User: The target is the hypervirulence associated protein TUDOR domain-containing protein from Burkholderiaceae: MNQRLKPHDPVAWQTPQGETHGQVTRVIKHATTVRGRHVAASPEAPSYEVQSAKSGKHAVHRASALHKRSGR

The starting design is a 94-residue minibinder: SQAAKVRELRETVARTKTVVGKVERIARRRGDKKLLRTVRNAYAWIRSDEADIARLAAALAKGPSRKLRADLDDLLLPAWPLLDHMEDVLEDVQ

Predicted complex (target, then binder):
Amino acid sequence: MNQRLKPHDPVAWQTPQGETHGQVTRVIKHATTVRGRHVAASPEAPSYEVQSAKSGKHAVHRASALHKRSGR
Amino acid sequence: SQAAKVRELRETVARTKTVVGKVERIARRRGDKKLLRTVRNAYAWIRSDEADIARLAAALAKGPSRKLRADLDDLLLPAWPLLDHMEDVLEDVQ
């Protein structure tokens, strides 16, 4: 999985309530803390913060958990 | 350390089971079949994570490695979204 995502890219991912969708809000290229949790990341293997269009809530996912949606 | 990552994974899964159990109790009390389906999906994710954790813990017994650290980090990242999601579900239904 060599997917690279950018802020505002439309994406979908799985939840226990089913597939949800939203957009990328931040690309995380260095290890950091998000909402009290350690997020491993590097320029070669970034993580992504996303915001759900359905709930407005944020989550952090690796590229392999996200599916880029058609913007159109 | 890689041992600390395994402990964090196990702790996160344990917390998730507690939250899902609370959601399950509410769903059963209300006869909420849609919420019970969510609960079943969450337990399936938990079982998958538990299997992966067991496999990675067994690998750690043979010694730490750069690949194992990467595998642990790859599992740690998705464990948080599951817990966070189920906490949100619990908050919404309480």
């Amino acid at each position: 999985m060599n997917q690279r995502l950018k802020p505002h890219d439309p994406v979908a991912w799985q939840t226990p309530q089913g597939e949800t969708h939203g957009q990328v809000t931040r690309v995380i290229k260095h290890a950091t803390t998000v909402r009290g949790r350690h997020v491993a990341a590097s320029p070669e293997a970034p993580s992504y913060e996303v915001q759900s269009a359905k709930s407005g809530k944020h989550a952090v996912h690796r590229a392999s958990a996200l599916h880029k949606r058609s913007g159109r | 350390s890689q041992a600390a990552k395994v402990r964090e994974l196990r702790e996160t899964v344990a917390r998730t089971k507690t939250v899902v159990g609370k959601v399950e109790r509410i769903a059963r009390r209300r006869g909420d079949k849609k919420l019970l389906r969510t609960v079943r999906n969450a337990y399936a994710w938990i079982r998958s994570d538990e299997a992966d954790i067991a496999r990675l813990a067994a690998a750690l017994a043979k010694g730490p490695s750069r690949k194992l650290r990467a595998d642990l980090d790859d599992l740690l990242l998705p464990a948080w979204p599951l817990l966070d999601h189920m906490e949100d579900v619990l908050e919404d239904v309480q």

How does it sit?

Model: Its second and third helices surround target Pro16, and the third also runs past target Arg37, Ala40, Lys57, His61 and Arg62. All structures and binding outcomes here are computed, not measured.

User: What comes of swapping binder leucine 77 to tyrosine and leucine 82 to asparagine?

Model: Leu77 rests against target Arg62, and Leu82 against target Pro16. The mutant is a far poorer predicted binder than the start, with no reliable pose. Crowding at 77 or lost hydrophobic packing at 82 could be responsible.

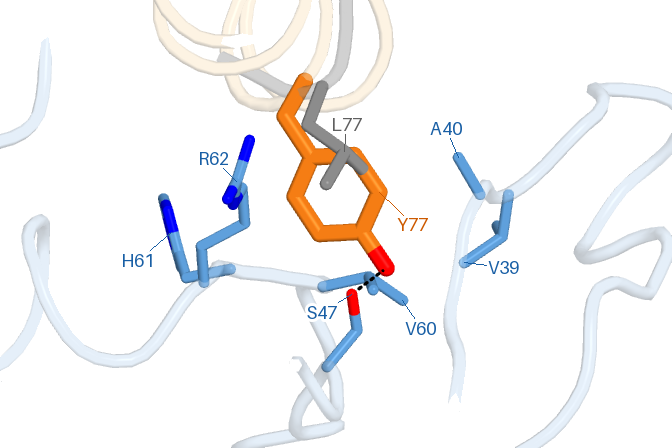
Leucine 77 to tyrosine, old side chain gray and new orange, with target residues including Val60, His61 and Arg62 in blue. Each close-up shows one of several predicted models, with close polar atoms joined by dashes; the text follows the consensus of the predictions, so the two can differ.

User: And tryptophan 45 to methionine with aspartate 74 to glutamate?

Model: Trp45 covers target Gln14, Thr15 and Pro16, while Asp74 grazes target Arg62. Predicted affinity is higher, making this the running best. Met45 touches only Pro16, and Glu74 forms a salt bridge with Arg62 and a hydrogen bond to target Ser64. Methionine's flexibility or glutamate's reach may help.

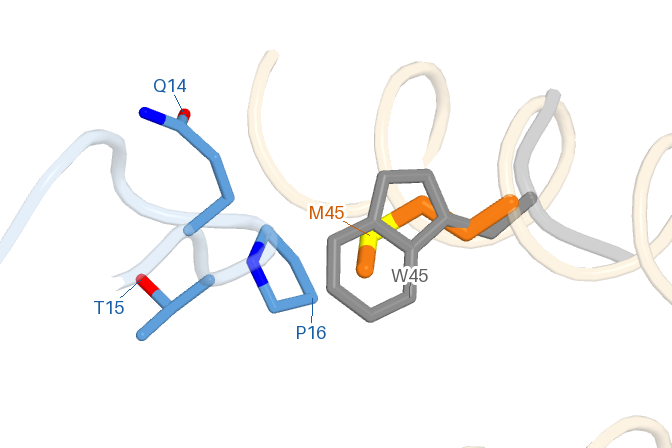
Tryptophan 45 to methionine beside target Gln14, Thr15 and Pro16.

User: What about alanine 42 to methionine and glutamate 74 to tryptophan?

Model: Ala42 sits against target Pro16, and Glu74 holds target Arg62 and Ser64. This mutant underperforms badly in silico and cannot be placed with confidence. It removes an acid and adds bulk at two possibly tight sites.

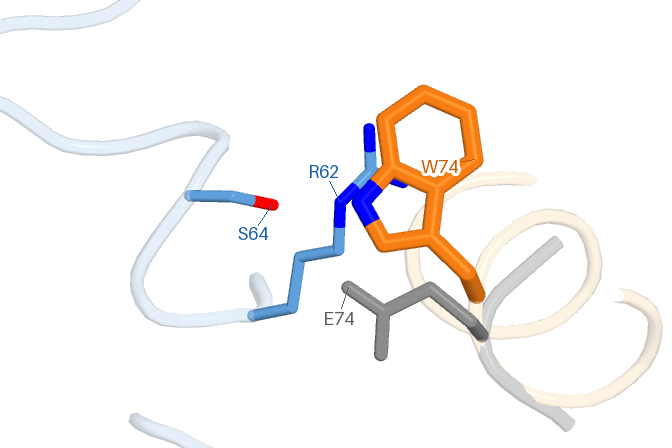
Glutamate 74 to tryptophan, overlaid on the earlier pose, near target Arg62 and Ser64.

User: Arginine 15 to methionine and threonine 38 to valine?

Model: Binder Arg15 lies near the like-charged target Arg37, and Thr38 meets target Pro16 and Gln17. Predicted affinity is about unchanged, so neither swap is kept. Met15 has no stable contact, while Val38, shaped much like threonine, keeps both. The charge repulsion seems minor.

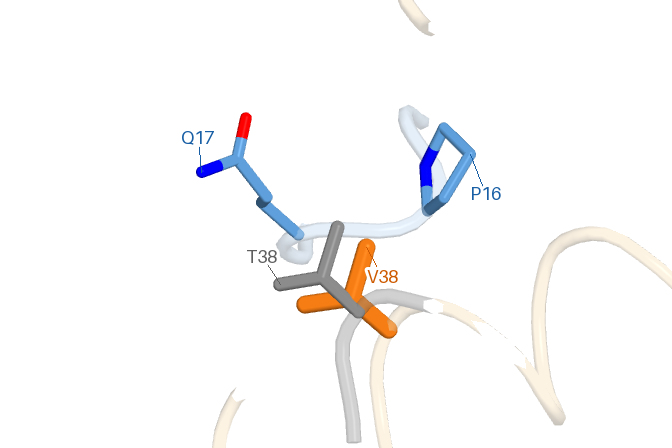
Threonine 38 to valine beside target Pro16 and Gln17.

User: How about asparagine 41 to glycine and leucine 77 to lysine?

Model: Asn41 touches target Pro16 and hydrogen-bonds to its backbone, and Leu77 meets target Arg62. The result is a poorer predicted binder. Gly41 hardly reaches Pro16, Lys77 finds no steady partner, and binder Thr38 loses Pro16. The missing hydrogen bond, a looser helix or positive charge near Arg62 could each contribute.

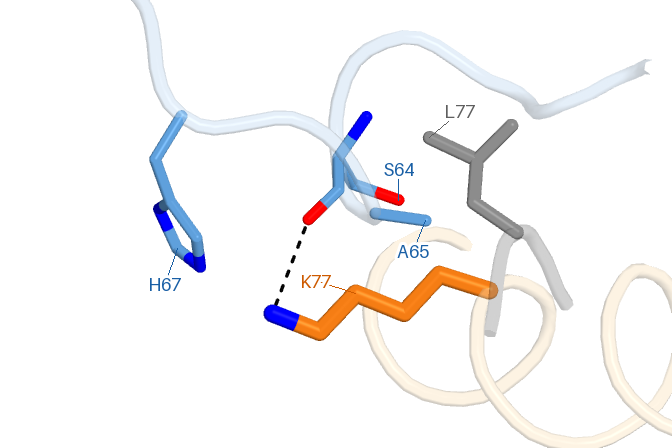
Leucine 77 to lysine, with the old binder overlaid on the new pose, near target Ser64, Ala65 and His67.

User: What does proline 81 to alanine do?

Model: Pro81, within the third helix, leans on target His61. The mutant outperforms in silico and becomes the running best. Ala81 only brushes target Val60 and His61, but binder Leu77 gains both. Binder Trp80 gains target Arg35, while binder Leu83 loses target Arg37. Proline disrupts helical hydrogen bonding, so removing it probably lets the helix seat better.

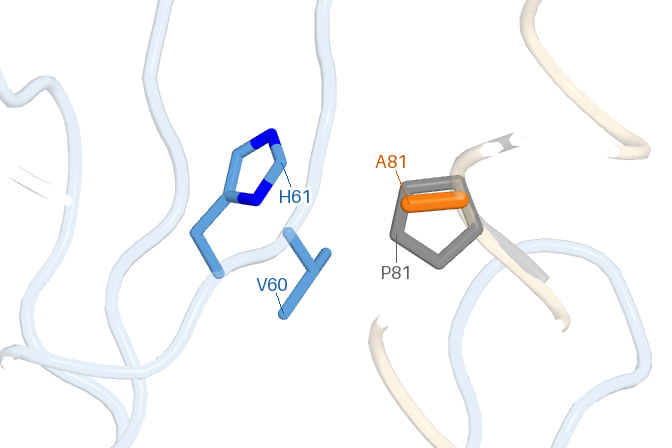
Proline 81 to alanine beside target Val60 and His61.

User: Alanine 42 to tryptophan with glutamate 74 to tryptophan?

Model: Ala42 still touches target Pro16, and Glu74 target Arg62 and Ser64. Predicted affinity is far lower, and no dependable pose emerges. Again, crowding and the lost acid are plausible causes that cannot be separated.

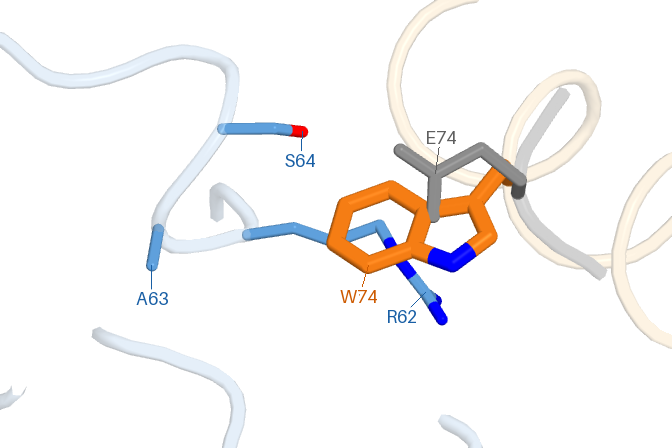
Glutamate 74 to tryptophan, overlaid on the earlier pose, near target Arg62, Ala63 and Ser64.

User: And glutamate 74 to lysine with tryptophan 80 to arginine?

Model: Glu74 pairs with target Arg62, while Trp80 lies across target Val34, Arg35, Arg37 and Val60. This is a much poorer predicted binder, with an uncertain pose. The arginine-rich surface likely repels the added positive charges, and the aromatic packing is gone too.

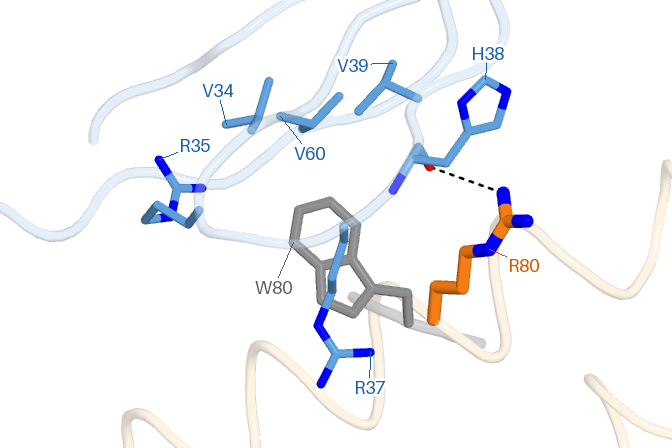
Tryptophan 80 to arginine among target Val34, Arg35, Arg37 and Val60.

User: What of leucine 77 to arginine and leucine 82 to glutamine?

Model: Leu77 spans target Val60, His61 and Arg62, and Leu82 contacts target Pro16. In silico, the mutant underperforms by a wide margin and has no trustworthy placement. One or both sites probably need a nonpolar side chain.

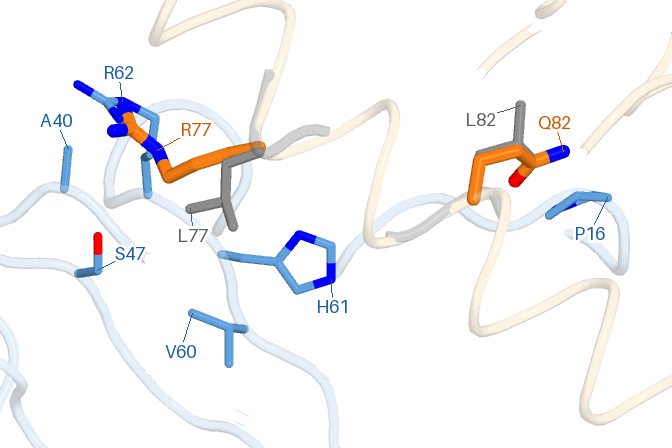
Leucine 77 to arginine and leucine 82 to glutamine, overlaid on the earlier pose, near target Pro16, Val60, His61 and Arg62.

User: Glutamine 2 to threonine and isoleucine 53 to threonine?

Model: Neither residue has a lasting target contact. The mutant is a better predicted binder and takes over as the running best. The threonines make no steady contact either, so the interface does not explain the gain.

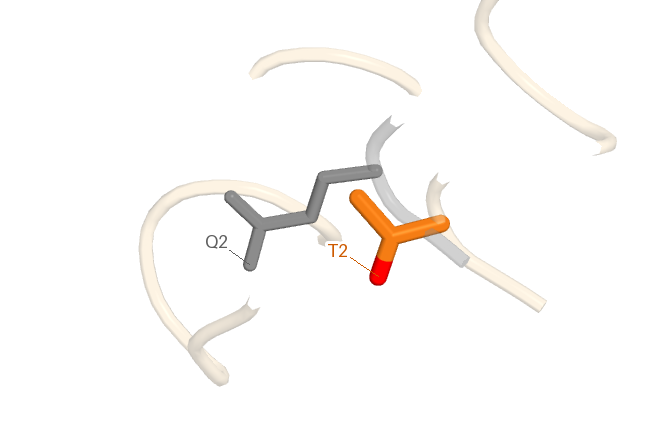
Glutamine 2 to threonine, with no target residue close enough to draw.

User: What happens with glutamate 74 to aspartate?

Model: Glu74 forms a salt bridge with target Arg62. Predicted affinity stays about level, and glutamate remains. Asp74 makes a backbone hydrogen bond with Arg62 instead. Either acid appears adequate, hinting that Met45 mattered more in their earlier pairing.

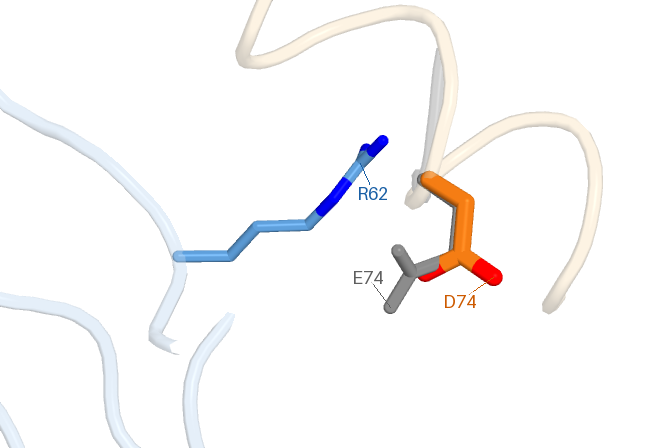
Glutamate 74 to aspartate beside target Arg62.

User: And that swap together with lysine 33 to arginine?

Model: Lys33 has no consistent target partner, and Glu74 pairs with target Arg62. The mutant performs comparably in silico, leaving the running best in place. Asp74 repeats its backbone hydrogen bond and Arg33 stays unengaged, so both charge-preserving swaps seem tolerated.

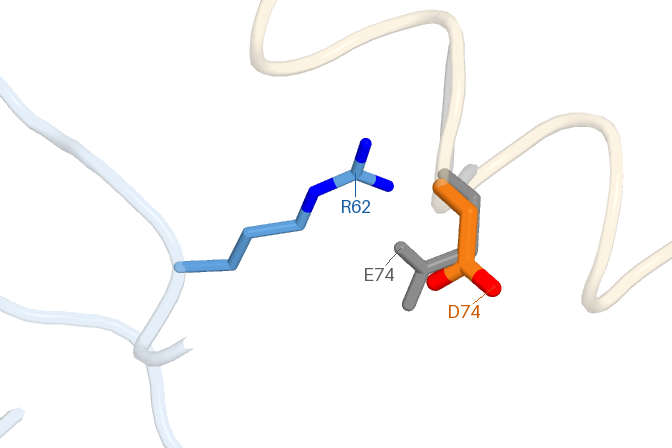
Glutamate 74 to aspartate in this double mutant, near target Arg62.

User: How does histidine 85 to glutamine fare?

Model: His85 lies against target Thr15 and Pro16 and hydrogen-bonds to target Gln17. Predicted affinity is lower. Gln85 keeps the packing but loses the hydrogen bond, which likely costs more than binder Val89 recovers by newly touching Gln17.

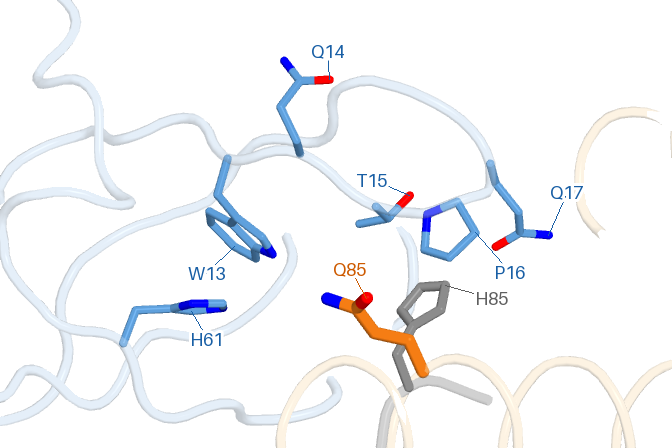
Histidine 85 to glutamine near target Thr15, Pro16 and Gln17.

User: Aspartate 73 to proline with leucine 77 to valine?

Model: Asp73 touches target Ala40, and Leu77 target Val60, His61 and Arg62. This mutant outperforms the running best in silico and replaces it. Both new residues keep the same partners, so the contacts alone give no explanation, though the smaller valine may fit more snugly.

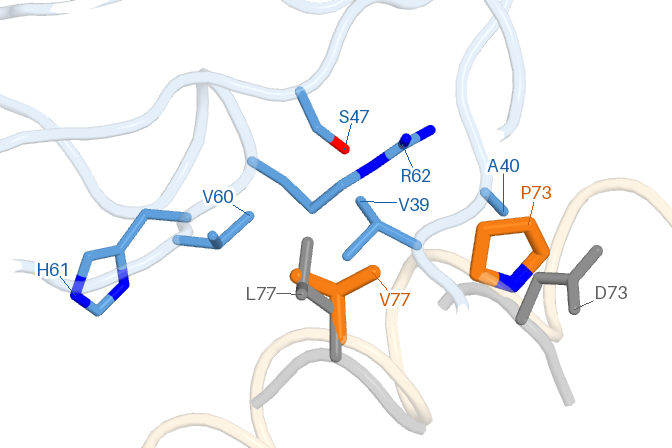
Leucine 77 to valine and aspartate 73 to proline near target Ala40, Val60, His61 and Arg62.

User: What about proline 73 to aspartate?

Model: Pro73 rests on target Ala40. The mutant is a similar predicted binder, so proline stays. Asp73 touches Ala40 too, and this neutral reversal points to Val77 as the source of the preceding gain.

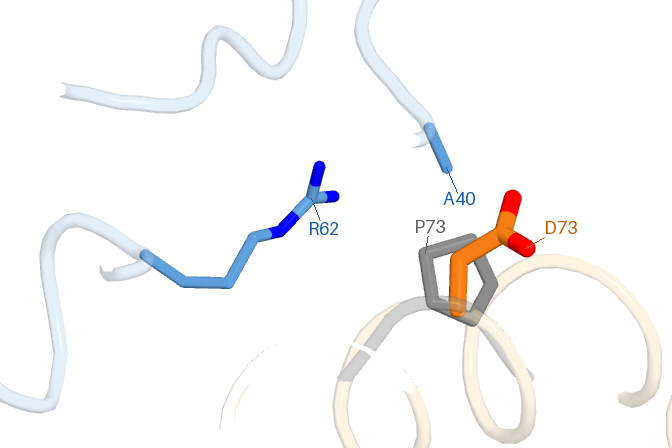
Proline 73 to aspartate near target Ala40 and Arg62.

User: And methionine 86 to phenylalanine with aspartate 88 to glutamine?

Model: Met86 contacts target Pro16, and Asp88 target Lys57. Predicted affinity is much lower. Phe86 still meets Pro16, while Gln88 only skims target Lys57 and His58. The rigid ring may fit poorly, or the lost negative charge beside Lys57 may matter.

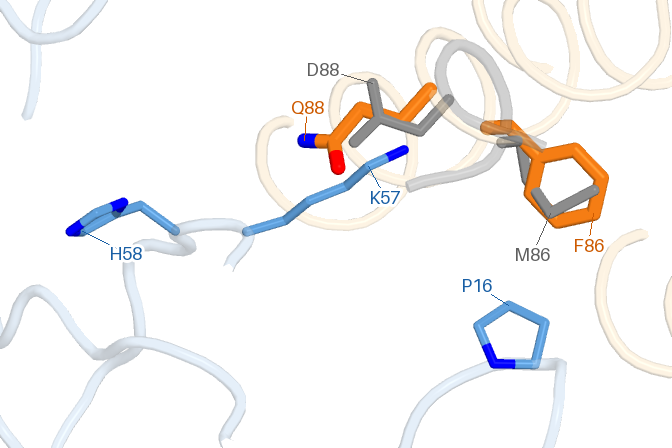
Aspartate 88 to glutamine and methionine 86 to phenylalanine near target Pro16, Lys57 and His58.

User: Which design is best overall?

Model: The one carrying Thr2, Met45, Thr53, Pro73, Glu74, Val77 and Ala81, a far better predicted binder than the start, with a confidently modelled interface: STAAKVRELRETVARTKTVVGKVERIARRRGDKKLLRTVRNAYAMIRSDEADTARLAAALAKGPSRKLRADLPELLVPAWALLDHMEDVLEDVQ

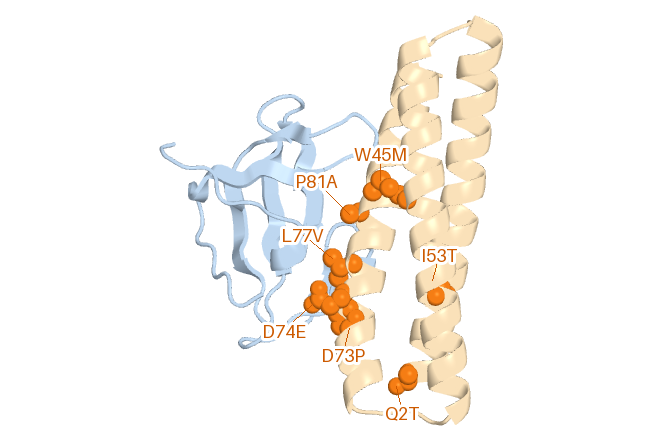
The final complex, with the target pale blue, the binder pale orange and side chains that differ from the start as orange spheres.

User: What does this target want from a binder?

Model: The predictions favor a largely nonpolar cradle for target Pro16, formed by binder Thr38, Ala42, Met45, Leu82 and Met86. Hydrogen bonds flank it, from binder Asn41 to the Pro16 backbone and from binder His85 to target Gln17.

Along the third helix, they favor alanine over proline at 81 and a compact hydrophobic residue at 77, against target Val60, His61 and Arg62. Binder Trp80 lays an aromatic ring against target Arg37 and Val39. Acids suit the basic surface: either aspartate or glutamate at 74 faces target Arg62, while binder Asp88 touches target Lys57 and binder Asp92 forms a salt bridge with it.

The predictions disfavor glutamine at 85. Other warnings come from paired swaps, so individual blame is uncertain: avoid bulky replacements at 42, 74, 77 and 86, positive charge at 74, 77 and 80, polar residues at 82, glycine at 41 and loss of the acid at 88.